# Reading a nanobody interface on a Rho termination factor-like domain

Target sequence: MDYTYADLKKKNVADLREIAKAEGIQGYSQLNKEHLLEKICNELNIDMHVHHEVVGVDKKAIKQKIKDLKKKRDELIAAKNYDELAKVRRQIKRMKNRLRRAMV

Starting nanobody: EVQLVESGGGVVQPGRSLRLSCAASGFSLSIWATHWVRQAPGKGLEWIGNIHHNGSTDYNPSLKSLVTISRDDSTNTLYLQMNSLRAEDTAIYYCARGKSIRSSTDIEEIAYWGKGTLVTVSS

Predicted starting complex, target first:
Amino acid sequence: MDYTYADLKKKNVADLREIAKAEGIQGYSQLNKEHLLEKICNELNIDMHVHHEVVGVDKKAIKQKIKDLKKKRDELIAAKNYDELAKVRRQIKRMKNRLRRAMV
Amino acid sequence: EVQLVESGGGVVQPGRSLRLSCAASGFSLSIWATHWVRQAPGKGLEWIGNIHHNGSTDYNPSLKSLVTISRDDSTNTLYLQMNSLRAEDTAIYYCARGKSIRSSTDIEEIAYWGKGTLVTVSS
């Protein structure tokens, strides 16, 4: 069974080092978790970023989506719908992370 | 220094249940797929099933209703739960690990075997 980015992101640095060793990946011993995760994904052709191929357009779309989600968040706060609010807050966090990665 | 050590075998009566354990060292069960395989007296190897890095399991269709594979990542221990045991379940039971972290269910890709634990189902 293949690894996904989500599977790898859950791993601690020791686990990622075990994976790198098993796959014959070199130059990982001094990398922090973030850089090690990136190196493994690059070596295994695992997609870390779903929108980097159209950076300018993707960035604008991500910003608009965040704006729309924040509007929905405010509506859920006013309605005291805390179960749906938690879902929307998680979506905003994911979109902000995607925007940060697209600006690299 | 990959090691796999099975335990929990013994003599049990037909119809009883038994849980086998496999202590794994030198690798993490949350990274590598691991397998249970058995060999009845005078017979070839029979693949029982596996558990993948993400915890999903695949089973030999002929055994699926009788066995459950699980693991405890905190102790790095693999388990085989067997129910409604029959005389034909008498065998040496092995845990095993493949050559690659992306190993299939193919038994020919197994590189590391435990010593085995004998289960005898007899009245």
């Amino acid at each position: 069974m293949d690894y996904t980015y989500a599977d790898l992101k859950k791993k601690n640095v020791a686990d990622l080092r075990e994976i790198a060793k098993a796959e014959g990946i070199q130059g990982y011993s001094q990398l922090n978790k973030e850089h090690l995760l990136e190196k493994i994904c690059n070596e295994l052709n695992i997609d870390m970023h779903v929108h980097h191929e159209v950076v300018g357009v993707d960035k604008k779309a991500i910003k608009q989506k965040i704006k729309d989600l924040k509007k929905k968040r405010d509506e859920l706060i006013a309605a005291k719908n805390y179960d749906e609010l938690a879902k929307v807050r998680r979506q905003i966090k994911r979109m902000k992370n995607r925007l940060r990665r697209a600006m690299v | 220094e990959v090691q796999l050590v099975e335990s929990g075998g013994g003599v049990v009566q037909p119809g009883r249940s038994l849980r086998l354990s496999c202590a794994a060292s030198g690798f993490s069960l949350s990274i590598w797929a691991t397998h249970w395989v058995r060999q009845a007296p005078g017979k070839g190897l029979e693949w029982i099933g596996n558990i993948h890095h993400n915890g999903s399991t695949d089973y030999n269709p002929s055994l699926k209703s009788l066995v459950t594979i699980s693991r405890d990542d905190s102790t790095n221990t693999l388990y085989l739960q067997m129910n409604s045991l029959r005389a034909e379940d008498t065998a040496i039971y092995y845990c095993a690990r493949g050559k690659s972290i992306r190993s299939s269910t193919d038994i020919e890709e197994i590189a590391y075997w435990g010593k085995g634990t004998l289960v005898t189902v007899s009245s």

The target is a bacterial protein containing a Rho termination factor-like N-terminal domain. The site includes its N-terminal residues M1, D2 and Y3, the loop residue K11, and the helical residues D7, D15, E18, I19, A22 and E23. Numbering runs sequentially along each chain and follows no antibody scheme.

At the start, the binder's CDR1 lies along the target's D15 to A22 stretch, CDR2 meets the N-terminus, and CDR3 reaches target Y3, I19 and E23. Each mutant is built from, and compared with, the best design so far, called the incumbent. All structures and binding effects here are computed, and only experiments could confirm them.

## The three loops and their target partners

Binder S28, in CDR1, hydrogen-bonds to target E18 through both backbone and side chain. Compare the S28T mutant with the starting design: which is predicted to bind more tightly?

Result: The mutant, which becomes the incumbent. T28 makes the same hydrogen bonds, so the contacts do not explain the gain. Threonine's branched side chain may hold the hydroxyl more steadily in place.

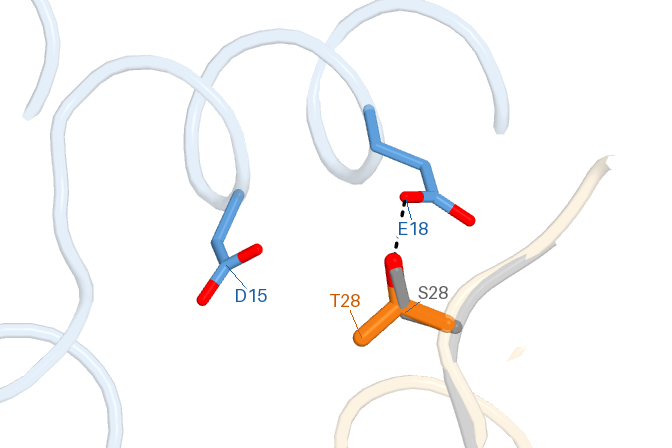
S28T beside target D15 and E18, with the old side chain gray, the new one orange and target residues blue. Dashes in these pictures mark polar contacts in a single prediction; the text goes by what most predictions agree on, which may be fewer bonds.

In CDR2, H53 rests against target Y3 and D7 and hydrogen-bonds to the backbone of D2, while S100 in CDR3 only grazes target E23. Does H53V+S100H damage the interface?

Result: Yes, predicted binding suffers badly. The mutant cannot be placed reliably on the target. Losing the histidine's contacts is a plausible cause, but the two substitutions are not separated here.

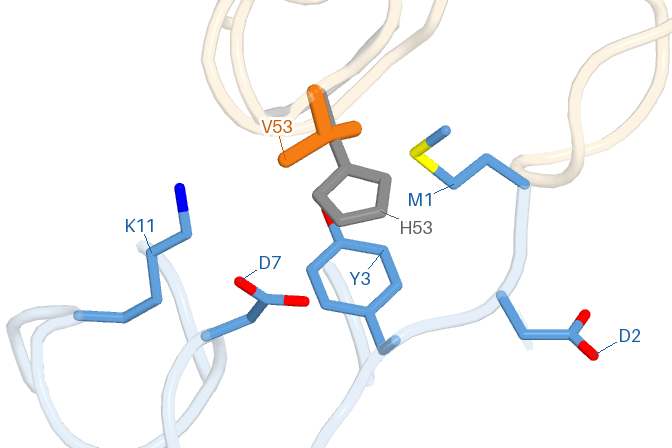
H53V laid onto the earlier design's pose, near target D2, Y3 and D7.

CDR3 residue I101 sits against target Y3, I19 and E23. What would you expect from I101V?

Result: Expect weaker binding. V101 still meets target Y3 and E23 but no longer reaches I19. In this setting, the shorter side chain probably leaves some hydrophobic surface uncovered.

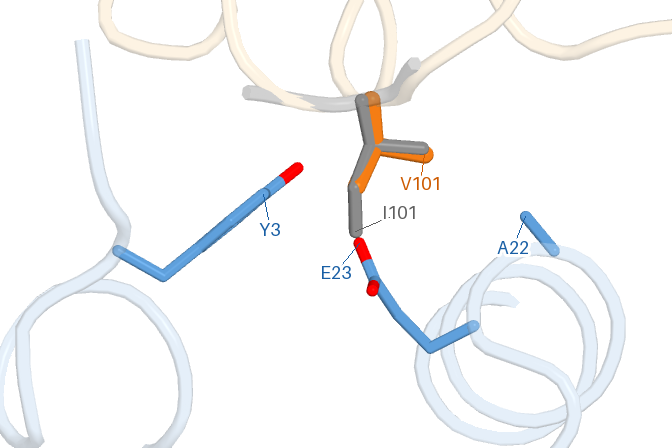
I101V with target Y3, A22 and E23, the old binder laid onto the new pose.

Binder T28 holds target E18 by backbone and side chain. Which should bind more tightly, the T28N mutant or the incumbent?

Result: The incumbent, by prediction. N28 keeps the backbone hydrogen bond to target E18 and loses the side-chain bond. A short hydroxyl apparently meets this carboxylate better than a longer amide does.

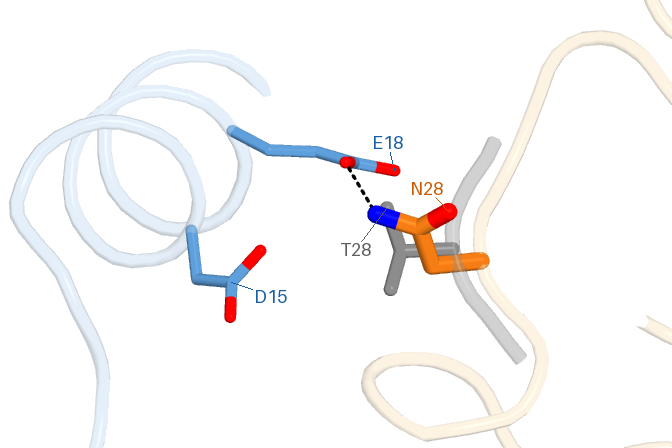
T28N beside target D15 and E18.

Also in CDR1, F27 brushes target E18, while W32 hydrogen-bonds to E18 and covers target A22. Can you tell whether F27K+W32N harms the interface?

Result: It does, and the predicted loss is large. No dependable bound arrangement emerges. Replacing two aromatic rings with polar groups could cost both packing and loop shape, though neither substitution can be blamed alone.

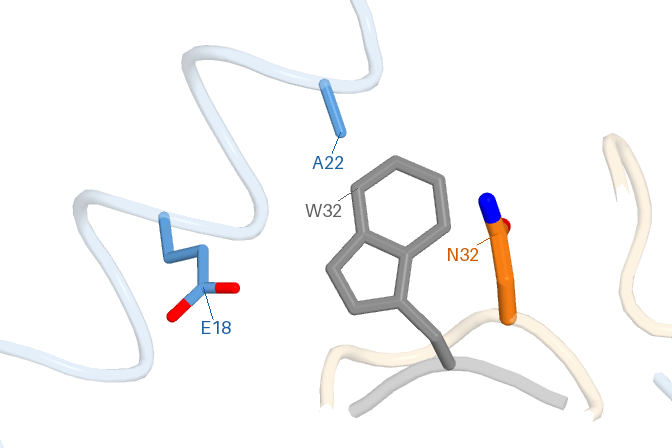
W32N laid onto the earlier design's pose, with target E18 and A22.

Return to binder H53, which touches target D2, Y3 and D7. What would you expect from H53L on its own?

Result: Expect much weaker binding. The modelled complex is too uncertain to give new contacts. Since leucine has roughly histidine's bulk, this position probably needs the flat ring, its polarity, or both.

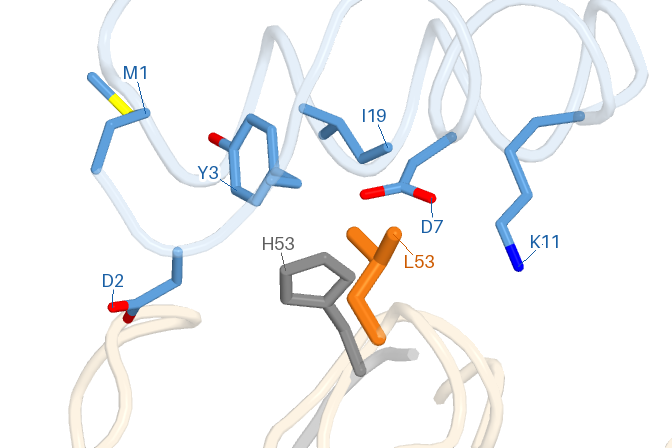
H53L among target M1, D2, Y3 and D7.

## Around target Y3 and I19, and along CDR3

Binder I31 lies against target D15, E18 and I19, with its backbone hydrogen-bonded to Y3. Binder I101 touches target Y3, I19 and E23. Compare I31L+I101V with the incumbent: which is predicted to hold the target better?

Result: The double mutant, and both substitutions carry forward. L31 keeps the bond to target Y3 and contacts K11, D15 and E18. V101 now meets target Y3, I19 and L44, and its backbone bonds to E23.

Hydrogen bonds shift elsewhere too. Binder H52 gains one to the backbone of target M1, S100 to target E23, and R102 to the backbone of target E43. Those from binder S30 to target K11 and from H53 to target D2 disappear, as does a backbone pairing of binder S103 with target M1. Because I101V alone is unfavorable, leucine appears to make the difference, perhaps by letting the loops settle differently.

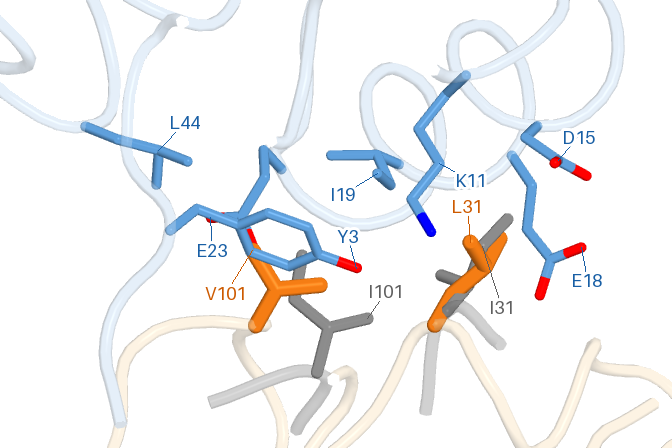
I31L+I101V with target Y3, K11, D15, E18, I19, E23 and L44.

Farther along CDR3, neither D106 nor I110 has lasting contact with the target. Does D106N+I110F damage the interface?

Result: No, predicted binding improves, and this mutant becomes the incumbent. The new residues make no lasting contact either, so the interface offers no direct explanation. Removing a negative charge could help against an acidic target, or phenylalanine could support the loop, but their contributions cannot be separated.

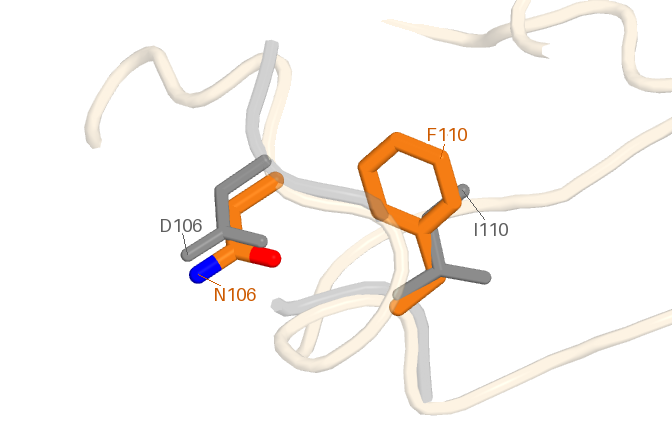
D106N+I110F, with no target residue close enough to be drawn.

Binder T28 bonds to target E18, and S103 in CDR3 bonds to the backbone of target M1 and D2 and to the D2 side chain. What would you expect from T28D+S103D?

Result: Expect far weaker binding. D28 keeps only its backbone bond to target E18 and sits close to D15. D103 retains some bonding to target M1 and D2 but brings its charge near D2. Repulsion between carboxylates is a likely cause at either position or both.

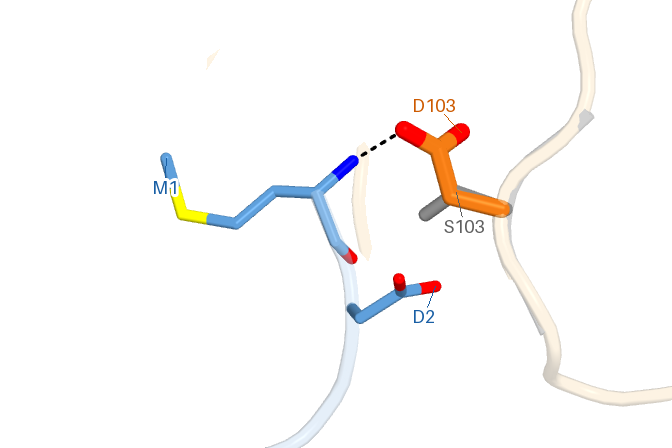
S103D beside target M1 and D2.

## The rings of CDR1 and CDR2

Binder W32 donates a hydrogen bond to target E18 and leans on A22. Between W32F and the incumbent, which should bind more tightly?

Result: W32F is predicted to, and it is kept. F32 gives up the hydrogen bond and lies against target E18 and A22, while binder L31 gains contact with target I19. The smaller ring may let CDR1 sit more snugly on the helix, outweighing the lost bond.

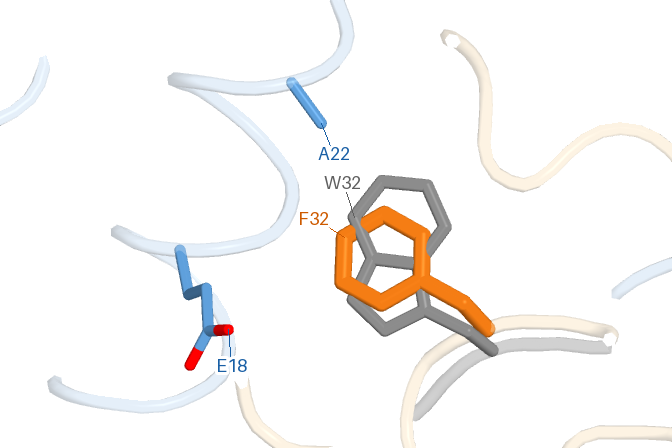
W32F with target E18 and A22.

In the incumbent, binder H53 touches target Y3 and D7 without bonding to D2. Does H53I harm the interface?

Result: Yes, predicted binding falls sharply. I53 keeps contact with target Y3 and loses D7. The earlier bond to target D2 therefore cannot be the whole reason for histidine. More likely, a polar ring suits the space between a tyrosine and an aspartate better than an aliphatic chain does.

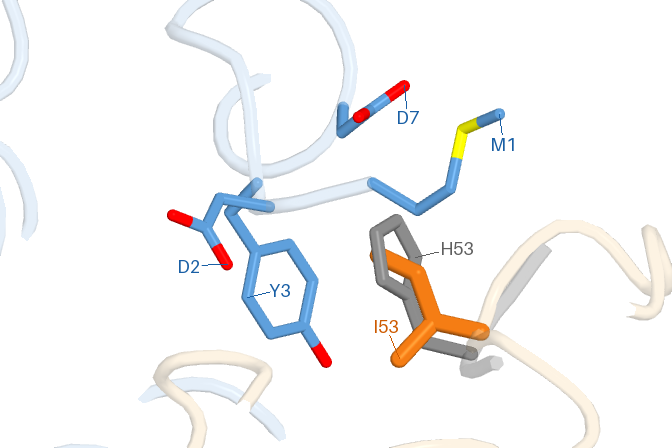
H53I near target M1, D2, Y3 and D7.

## CDR1 between target Y3 and the helix

Binder S30 makes only glancing contact with target Y3. What would you expect from S30T?

Result: Expect roughly unchanged binding, so the incumbent keeps serine. T30 touches target Y3 just as lightly, and its added methyl group seems to find little to engage.

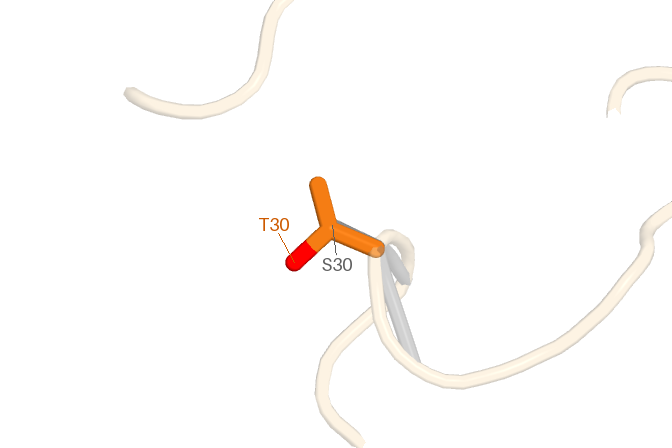
S30T, with no target residue near enough to be drawn.

Binder T28 bonds to target E18, while L31 nestles among target K11, D15, E18 and I19. Compare T28S+L31I, which restores both starting residues, with the incumbent: which should bind more tightly?

Result: The prediction favors the incumbent. S28 keeps the bonds to target E18. I31 loses contact with target K11, although binder S30 regains its backbone bond there. The outcome agrees with the earlier preferences for threonine and leucine, without showing which matters more.

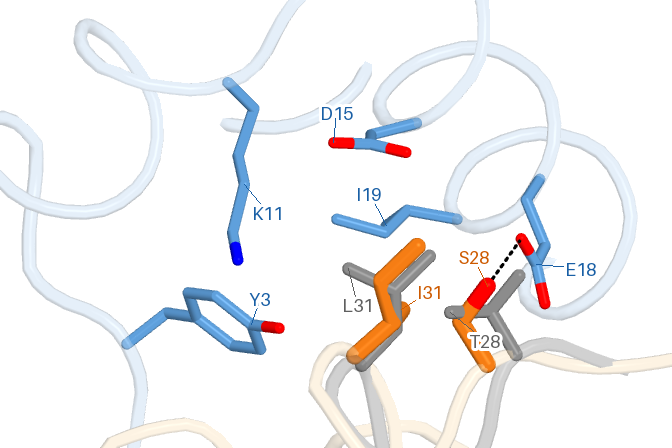
T28S+L31I with target Y3, K11, D15, E18 and I19.

The target residues around binder L31 include acidic D15 and E18 as well as K11 and I19. Would L31R damage the interface?

Result: Yes, predicted binding suffers greatly, and the mutant finds no convincing position on the target. Arginine may be too long and polar for this spot, and target K11 could repel it. Nearby acids do not guarantee a place for a positive charge.

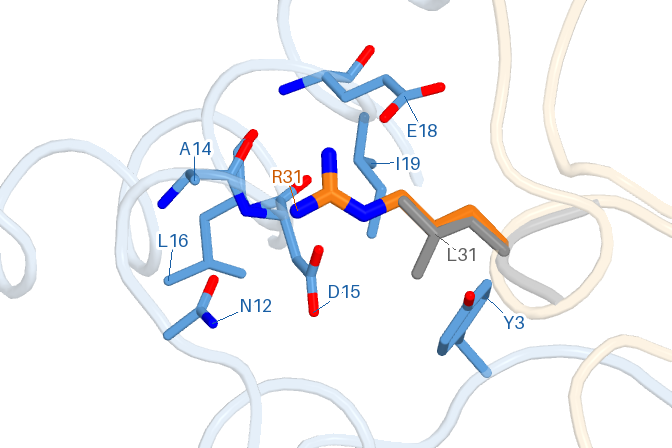
L31R laid onto the earlier design's pose, near target Y3, D15, E18 and I19.

Binder L31 fills that same niche by target I19, and S100 now hydrogen-bonds to target E23. What would you expect from L31F+S100D?

Result: Expect a large drop in binding. There is no trustworthy complex to inspect. A rigid ring could crowd the niche, and aspartate could repel target E23, so either substitution or both may be responsible.

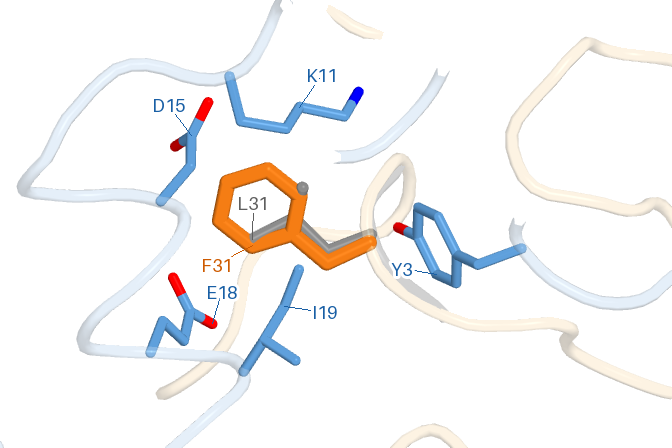
L31F laid onto the earlier design's pose, among target Y3, K11, D15, E18 and I19.

L31M puts an unbranched hydrophobic chain where the binder's leucine meets target K11, D15, E18 and I19. Which should bind more tightly, mutant or incumbent?

Result: The incumbent is predicted to. M31 touches the same residues and keeps the backbone bond to target Y3, but binder S103 loses its bond to the backbone of target D2. The local contacts do not explain the decline, though flexible methionine may cost more to hold in place.

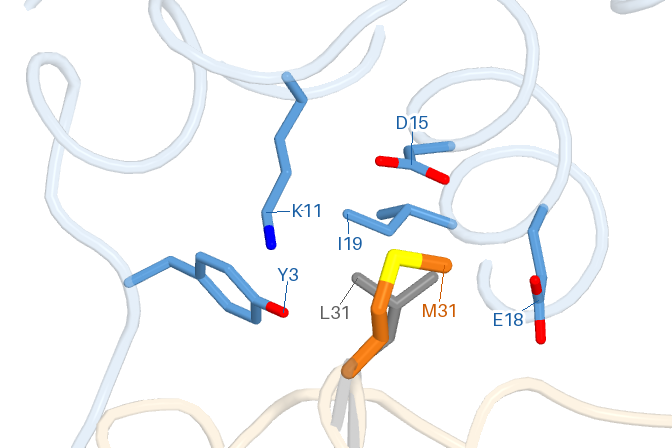
L31M with target Y3, K11, D15, E18 and I19, the old binder laid onto the new pose.

## The whole interface

The best design overall carries S28T+I31L+W32F+I101V+D106N+I110F. It is predicted to bind far better than the start, and its interface is modelled with confidence.

Final nanobody: EVQLVESGGGVVQPGRSLRLSCAASGFTLSLFATHWVRQAPGKGLEWIGNIHHNGSTDYNPSLKSLVTISRDDSTNTLYLQMNSLRAEDTAIYYCARGKSVRSSTNIEEFAYWGKGTLVTVSS

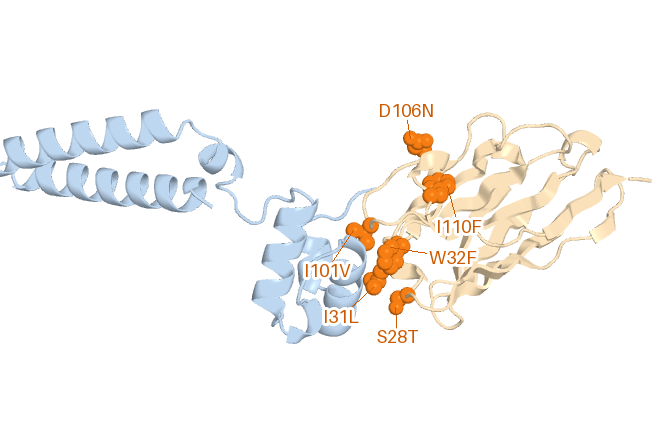
The final complex, with the target pale blue, the binder pale orange and side chains that differ from the start as orange spheres.

What does this target want from a binder? In CDR1, the predictions favor threonine at 28 to bond with target E18, leucine at 31 to fit between target K11 and I19, and phenylalanine at 32 over target E18 and A22. Binder position 30 accepts serine or threonine. In CDR2, they favor histidine at 53 against target Y3 and D7, with binder H52 holding target M1.

In CDR3, the favored design uses the hydroxyls of S100 and S103 to engage target E23 and the N-terminus, while V101 and R102 reach target L44. Valine at 101 is supported only alongside binder L31, and N106 and F110 only as a pair.

The predictions argue against aliphatic residues at binder position 53, arginine or methionine at 31, asparagine at 28, and making both 27 and 32 polar. They also suggest keeping new acidic side chains away from target D2, D15 and E23, although that evidence comes entirely from double mutants.